# A helical minibinder against a Thermotogales diguanylate cyclase

The surface covered by the binder centred on a helix of the target, a diguanylate cyclase from Thermotogales, and on the loops beside it. Its middle was largely hydrophobic, with polar and charged side chains around the rim. The binder was an 86-residue, three-helix protein that met this surface mainly through its first two helices.

Target sequence: MDGFHKLLTGEWVDSITRLPNHEFAKRIVDQLKQSEDLFYLLHVKLKFQASSDDLRNFVLSRVSSVIKHSVRIPKDFVCKMEGNDFCIVLHGIDDKEAKKIASRIKDSLHYLLLTYGSEKIQIDCDIEISTVGGAKDGDRNTL

Starting binder sequence: MSAKEKFMKKAVRVKYIIVLLIYEFIVEHRKLFSREELIEYLNYGLDNVRQLQKNGKKYLTKKQKKILKEIEKVLEEMLKEAKAKQ

A model of the two together, with the target as the first chain:
């Protein structure tokens, strides 16, 4: 284990979803801000009712699986953010394709049939699309 | 060094640091994952390493190339081991 901890301290895995957590996501996004390549970020905010923490964790775990199957592994990057939120980092696509992926996630969650004990859970979400990167070093010029 | 070469070396360094972060994430937390999850992350890490080795070859330093080769070897051994447990 010696030497494996040079860049990371603390725990970077969300215990519920086993995705990279918000602190790891911040480290990745900070690096992407310096990239000449343009990346799209999808910020997924879940909307659902949960009567208990166990129900909430069940929903988050199932949603994480749906999101992972809605993107291009291994190119795309899925992280668990704070609260009931997720972030997806998309590379090598345009605005139209980013909107298609967001729509696919929203539809997949809307039609997801979840039952936990006697409870039936309906899920919806809001998805914000933004970008990072595409900057040129040391300049704000028109290039 | 030209402005183009300076930009390309910076772009490769960004991708290199991302590869290191992914590698450390996998290795540090491997015992938290199911077999299937670990295999997914190992394939993800390997694809990122190999894409950088191929696409960044001209602009990677000798030290970076050595480290990427070491990372690739570790991830490959972990993948072989994870697959063999079935």
């Amino acid at each position: 284990m010696d030497g494996f901890h040079k860049l990371l301290t603390g725990e970077w895995v969300d215990s519920i979803t086993r995705l990279p957590n918000h602190e790891f996501a911040k480290r990745i996004v900070d690096q992407l801000k310096q990239s000449e390549d343009l990346f799209y970020l999808l910020h997924v905010k879940l909307k659902f009712q949960a009567s208990s923490d166990d129900l909430r964790n069940f929903v988050l775990s199932r949603v994480s699986s749906v999101i992972k199957h809605s993107v291009r592994i291994p190119k795309d990057f899925v992280c668990k953010m704070e609260g009931n939120d997720f972030c997806i980092v998309l590379h090598g696509i345009d605005d139209k394709e980013a909107k298609k992926i967001a729509s696919r996630i929203k539809d997949s969650l809307h039609y997801l049939l979840l039952t936990y004990g006697s409870e039936k859970i309906q899920i919806d979400c809001d998805i914000e699309i933004s970008t990072v990167g595409g900057a040129k070093d040391g300049d704000r010029n028109t290039l | 060094m030209s402005a183009k070469e300076k930009f390309m070396k910076k772009a490769v360094r960004v991708k290199y640091i991302i590869v290191l972060l992914i590698y450390e994430f996998i290795v540090e937390h491997r015992k938290l994952f199911s077999r299937e999850e670990l295999i997914e992350y190992l394939n993800y890490g390997l694809d990122n390493v190999r894409q950088l080795q191929k696409n960044g070859k001209k602009y990677l330093t000798k030290k970076q190339k050595k480290i990427l080769k070491e990372i690739e070897k570790v991830l490959e051994e972990m993948l072989k081991e994870a697959k063999a447990k079935q």

All structures and binding effects here, however plausible, were computed and not measured. Each design made one replacement in the incumbent, the best design up to that point, and was compared with it.

## Helix 2 and the central hydrophobic patch

E37Q, in helix 2 of the binder, was predicted to be damaging. The glutamate had rested against target R18 and formed a salt bridge with it. Glutamine has nearly the same shape but no charge, so loss of the ion pair was the likely cause, although the variant could not be placed reliably on the target. E37 was kept.

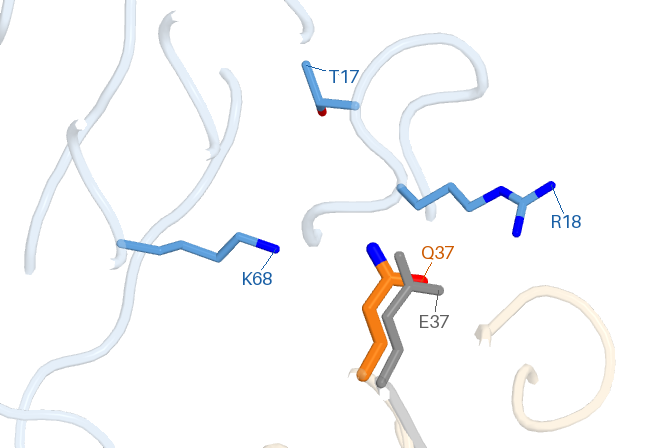
Binder replacement E37Q, with the old side chain in gray, the new one in orange, and target T17, R18 and K68 in blue. Only one of the repeated predictions is pictured each time, with dashes for its possible hydrogen bonds; the text goes by what most predictions agree on, which may be fewer bonds.

With Y44W, further along helix 2, computed binding went up sharply. The tyrosine had lain against target P74 and F77, and tryptophan kept both while also reaching target F24. The larger indole ring probably buried more nonpolar surface by bridging to the central hydrophobic patch. This design became the incumbent.

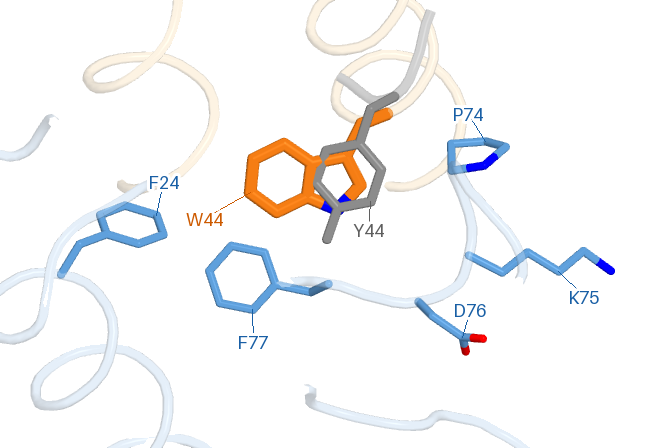
Binder replacement Y44W with target F24, P74, K75, D76 and F77.

L21G, in the middle of helix 1, was predicted to be severely damaging. The leucine had sat among target L7, F24, R27 and I28, and without it no dependable bound arrangement emerged. Glycine offers no side chain to fill that space and also tends to destabilize helices, so either effect could have contributed. The incumbent kept L21.

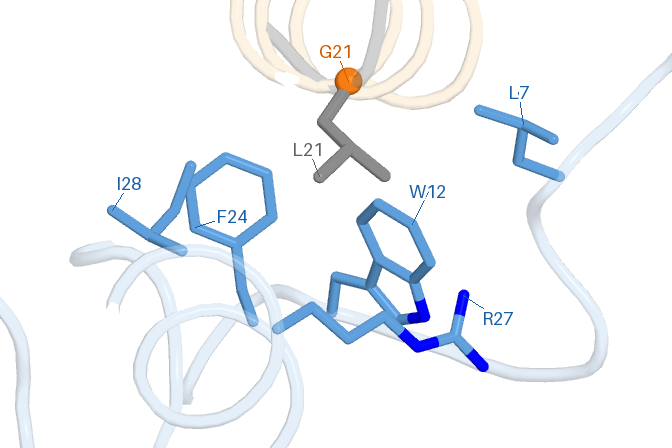
The binder's L21G variant laid onto the earlier design's pose, with target L7, W12, F24, R27 and I28.

## The rim near target Q31 and the loop around target R18

V14A, earlier in helix 1, was predicted to be advantageous. Alanine touched target Q31 and Q34 just as valine had, but salt bridges appeared elsewhere, between binder K15 and target E36 and between binder D47 and target K75. Alanine suits a helix better than β-branched valine, and its smaller size may have let the binder settle more comfortably. The incumbent now carried V14A+Y44W.

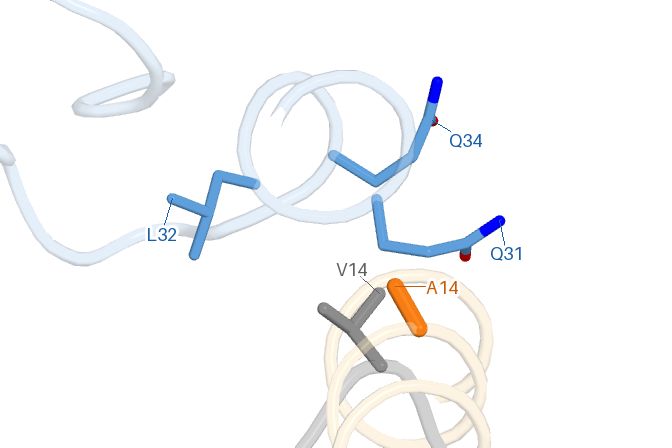
Binder replacement V14A beside target Q31, L32 and Q34.

Computed binding went down with E37V in helix 2. The salt bridge and packing with target R18 disappeared, and the short valine only grazed target K68. Since a polar and a nonpolar neutral residue had both fallen short here, the negative charge seemed to be what mattered. The replacement was dropped.

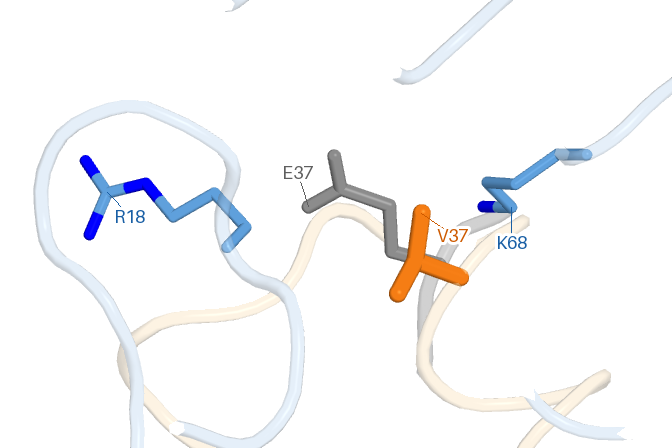
Binder replacement E37V with target R18 and K68.

F33W, in the loop joining helices 1 and 2, was predicted to be damaging. Phenylalanine had leaned on target V13, whereas tryptophan gave up that contact and hydrogen-bonded to the backbone of target R18. Binder E40 picked up target I73, but binder E37 no longer packed against R18, and the bridge from binder D47 to target K75 was lost. The bulkier ring apparently fitted this corner less well despite its hydrogen bond, and F33 stayed.

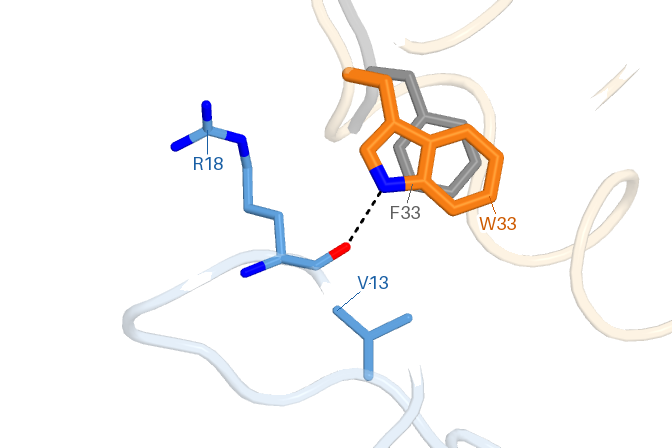
Binder replacement F33W next to target V13 and R18.

The helix 1 replacement I17T was predicted to be tolerated. Threonine preserved the isoleucine's contact with target Q31, a polar partner that plausibly accepted either β-branched side chain. Binder A11 and A14 gained contact with target S35, and binder L20 with target F4, while binder D47 lost its bridge to target K75. With no net benefit, the incumbent stood.

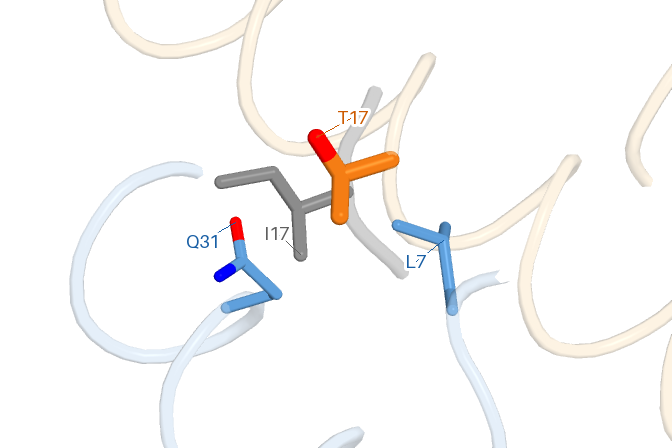
Binder replacement I17T with target L7 and Q31.

## The core and its flanks

When L21G was made in the V14A+Y44W incumbent, computed binding went down steeply. Here the leucine had been surrounded by target L8, W12, F24, R27 and I28, but glycine made only glancing contact with F24. The binder shifted, separating its F7 from target E36, its A14 from target Q31 and its D47 from target K75. Such scattered losses suggested that L21 helped seat the whole binder, and the design was set aside.

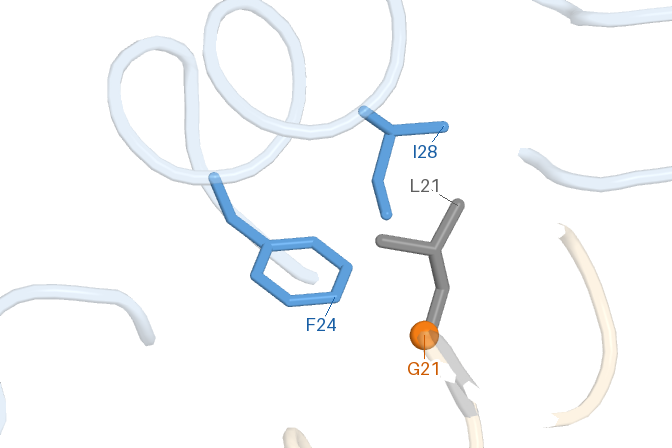
Binder replacement L21G, with the old binder laid onto the new pose, near target F24 and I28.

D47Y, in helix 2, was predicted to be advantageous. Aspartate had touched target P74 and formed a salt bridge with target K75, while tyrosine packed against both. New contacts also joined binder E24 to target F4 and binder E40 to target I73. An aromatic ring can cover a proline and the aliphatic stem of a lysine, which may have been worth more than an ion pair at the rim. The incumbent became V14A+Y44W+D47Y.

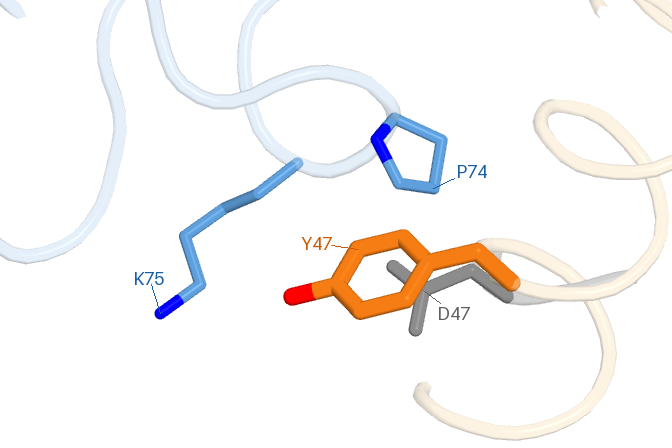
Binder replacement D47Y beside target P74 and K75.

In this new background, I17T left computed binding essentially level. Threonine again took over the contact with target Q31. Binder K10 gained target Q34, and binder A11 and K15 gained target S35. In exchange, binder F7 and M8 left target E36, and K15 lost its bridge to target D37. These changes seemed to cancel, and I17 was retained.

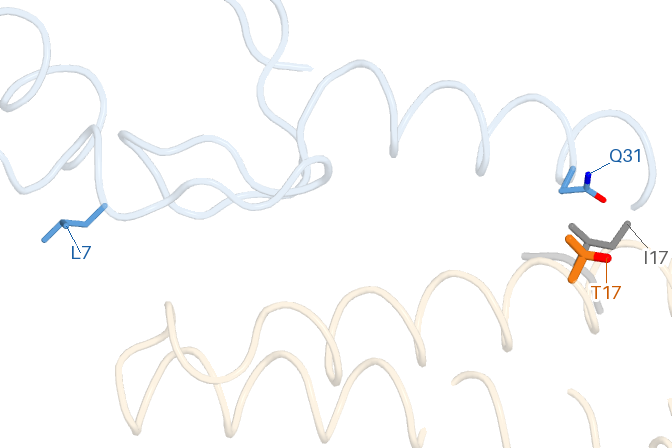
Binder replacement I17T shown against target L7 and Q31.

Computed binding went down with the loop replacement F33I. Phenylalanine had contacted target V13 and R18, but isoleucine reached only R18, and neighbouring binder L32 moved from target V13 to target E11. Further away, binder M8 and K15 lost their interactions with target E36, while binder A11 gained target S35. Both replacements at position 33 had given up V13, which suggested that the phenyl ring had the shape to cover it. F33 remained.

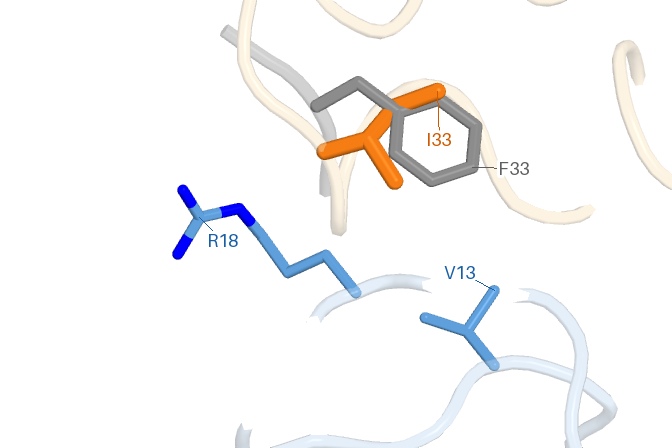
Binder replacement F33I with target V13 and R18.

## Helices 1 and 3 and the target's N-terminal segment

K4A, near the start of helix 1, was predicted to be tolerated. Neither lysine nor alanine held a persistent contact with the target, consistent with a position outside the interface. Binder A11 and K15 gained target S35, binder F7 and M8 lost target E36, and K15 lost its bridge to target D37. Much the same exchange had accompanied I17T, hinting that this edge had similarly favorable arrangements. The replacement was not carried forward.

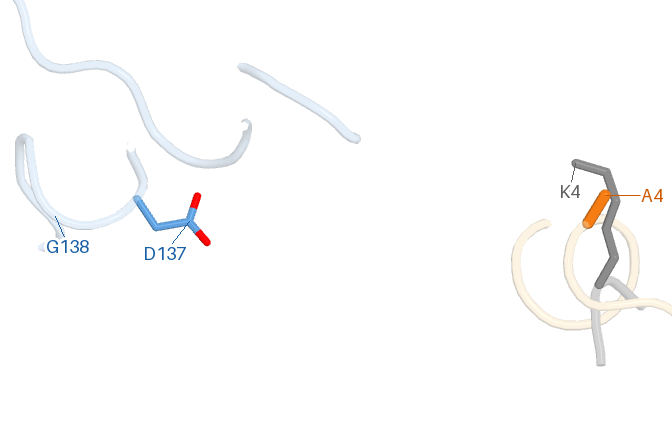
Binder replacement K4A with target D137 and G138.

I67T, in helix 3, made no appreciable difference to computed binding. Isoleucine had touched target F4, whereas threonine found no lasting partner. Binder E24 also lost F4, and binder W44 lost target P20. These contacts apparently contributed little, and the incumbent was unchanged.

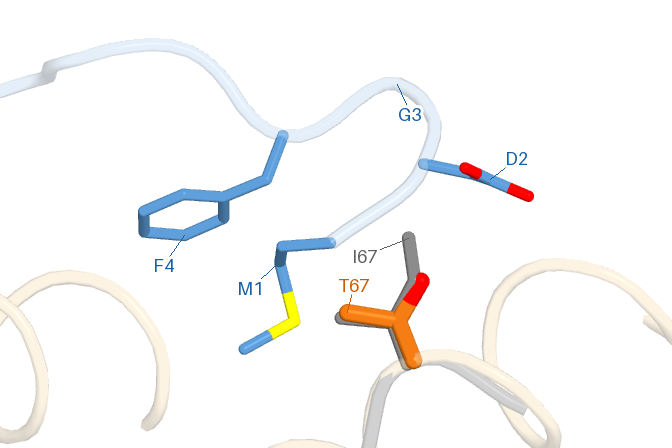
Binder replacement I67T near target M1, D2, G3 and F4.

The helix 1 replacement L21P was predicted to be highly damaging. Leucine had nestled among target L7, L8, F24, R27 and I28, and the proline variant yielded no trustworthy placement. Proline lacks both leucine's reach and the backbone NH needed for helical hydrogen bonding. As with glycine, lost packing could not be separated from harm to the helix. L21 was kept.

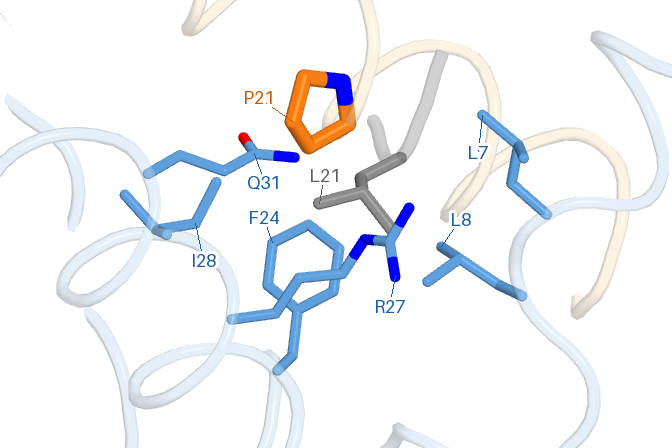
Binder replacement L21P with target L7, L8, F24, R27, I28 and Q31.

Computed binding held steady with E70V in helix 3. Glutamate had lain against target M1, while valine made no consistent contact. Chain ends are often mobile, which may explain why losing this contact cost so little. The incumbent stayed as it was.

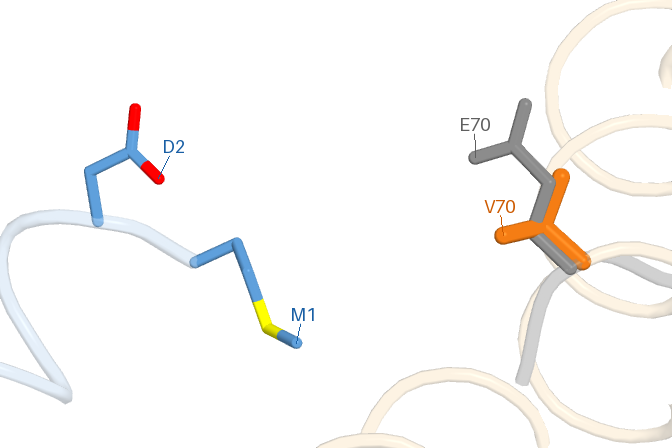
Binder replacement E70V beside target M1 and D2.

A11S, in helix 1, was predicted to be tolerated. Alanine had only brushed target Q34, S35 and E36, whereas serine sat against S35 and E36 and hydrogen-bonded to the E36 backbone. Target F4 gained contact with binder I71 and lost it with binder E24. A hydrogen bond at the rim must compete with water, which could explain the lack of benefit. The serine was not adopted.

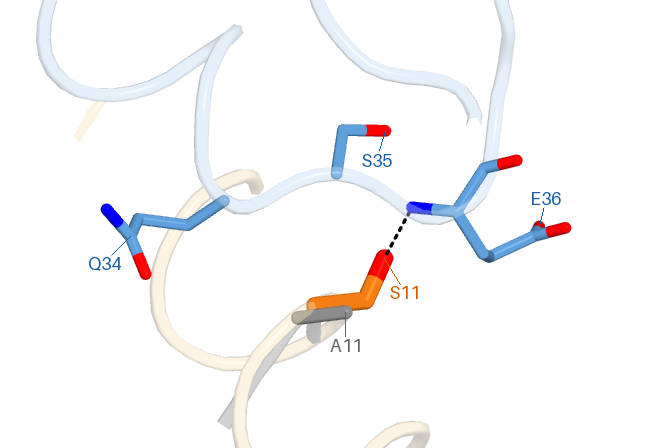
Binder replacement A11S with target Q34, S35 and E36.

## The interface as a whole

The best design overall was V14A+Y44W+D47Y. Its computed binding was far above that of the start, and its interface was modelled with confidence.

Final binder sequence: MSAKEKFMKKAVRAKYIIVLLIYEFIVEHRKLFSREELIEYLNWGLYNVRQLQKNGKKYLTKKQKKILKEIEKVLEEMLKEAKAKQ

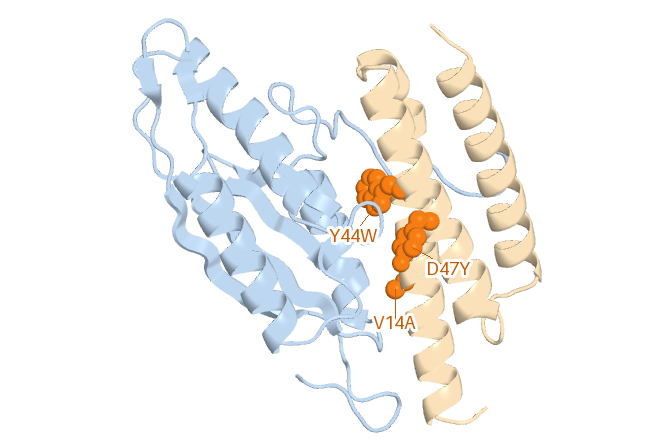
The whole final complex, with the target in pale blue, the binder in pale orange, and the side chains that differ from the start as orange spheres.

The predictions favored a hydrophobic core built around leucine at binder position 21, facing target L7, L8, F24, R27 and I28. Binder I18, E24, F25, H29 and Y41 also met the target through packing or hydrogen bonds to its backbone, but their importance was not tested. On helix 2, large aromatics were preferred: tryptophan at 44 to span target F24, P74 and F77, and tyrosine at 47 to cover target P74 and K75.

Around that core, the predictions favored a small alanine at binder position 14, a phenylalanine at 33 against target V13, and a negatively charged glutamate at 37 opposite target R18. Positions 4, 11, 17, 67 and 70 accepted the replacements tried with little computed effect. The choices to avoid were a neutral residue in place of E37, tryptophan or isoleucine in place of F33, and above all glycine or proline in place of L21.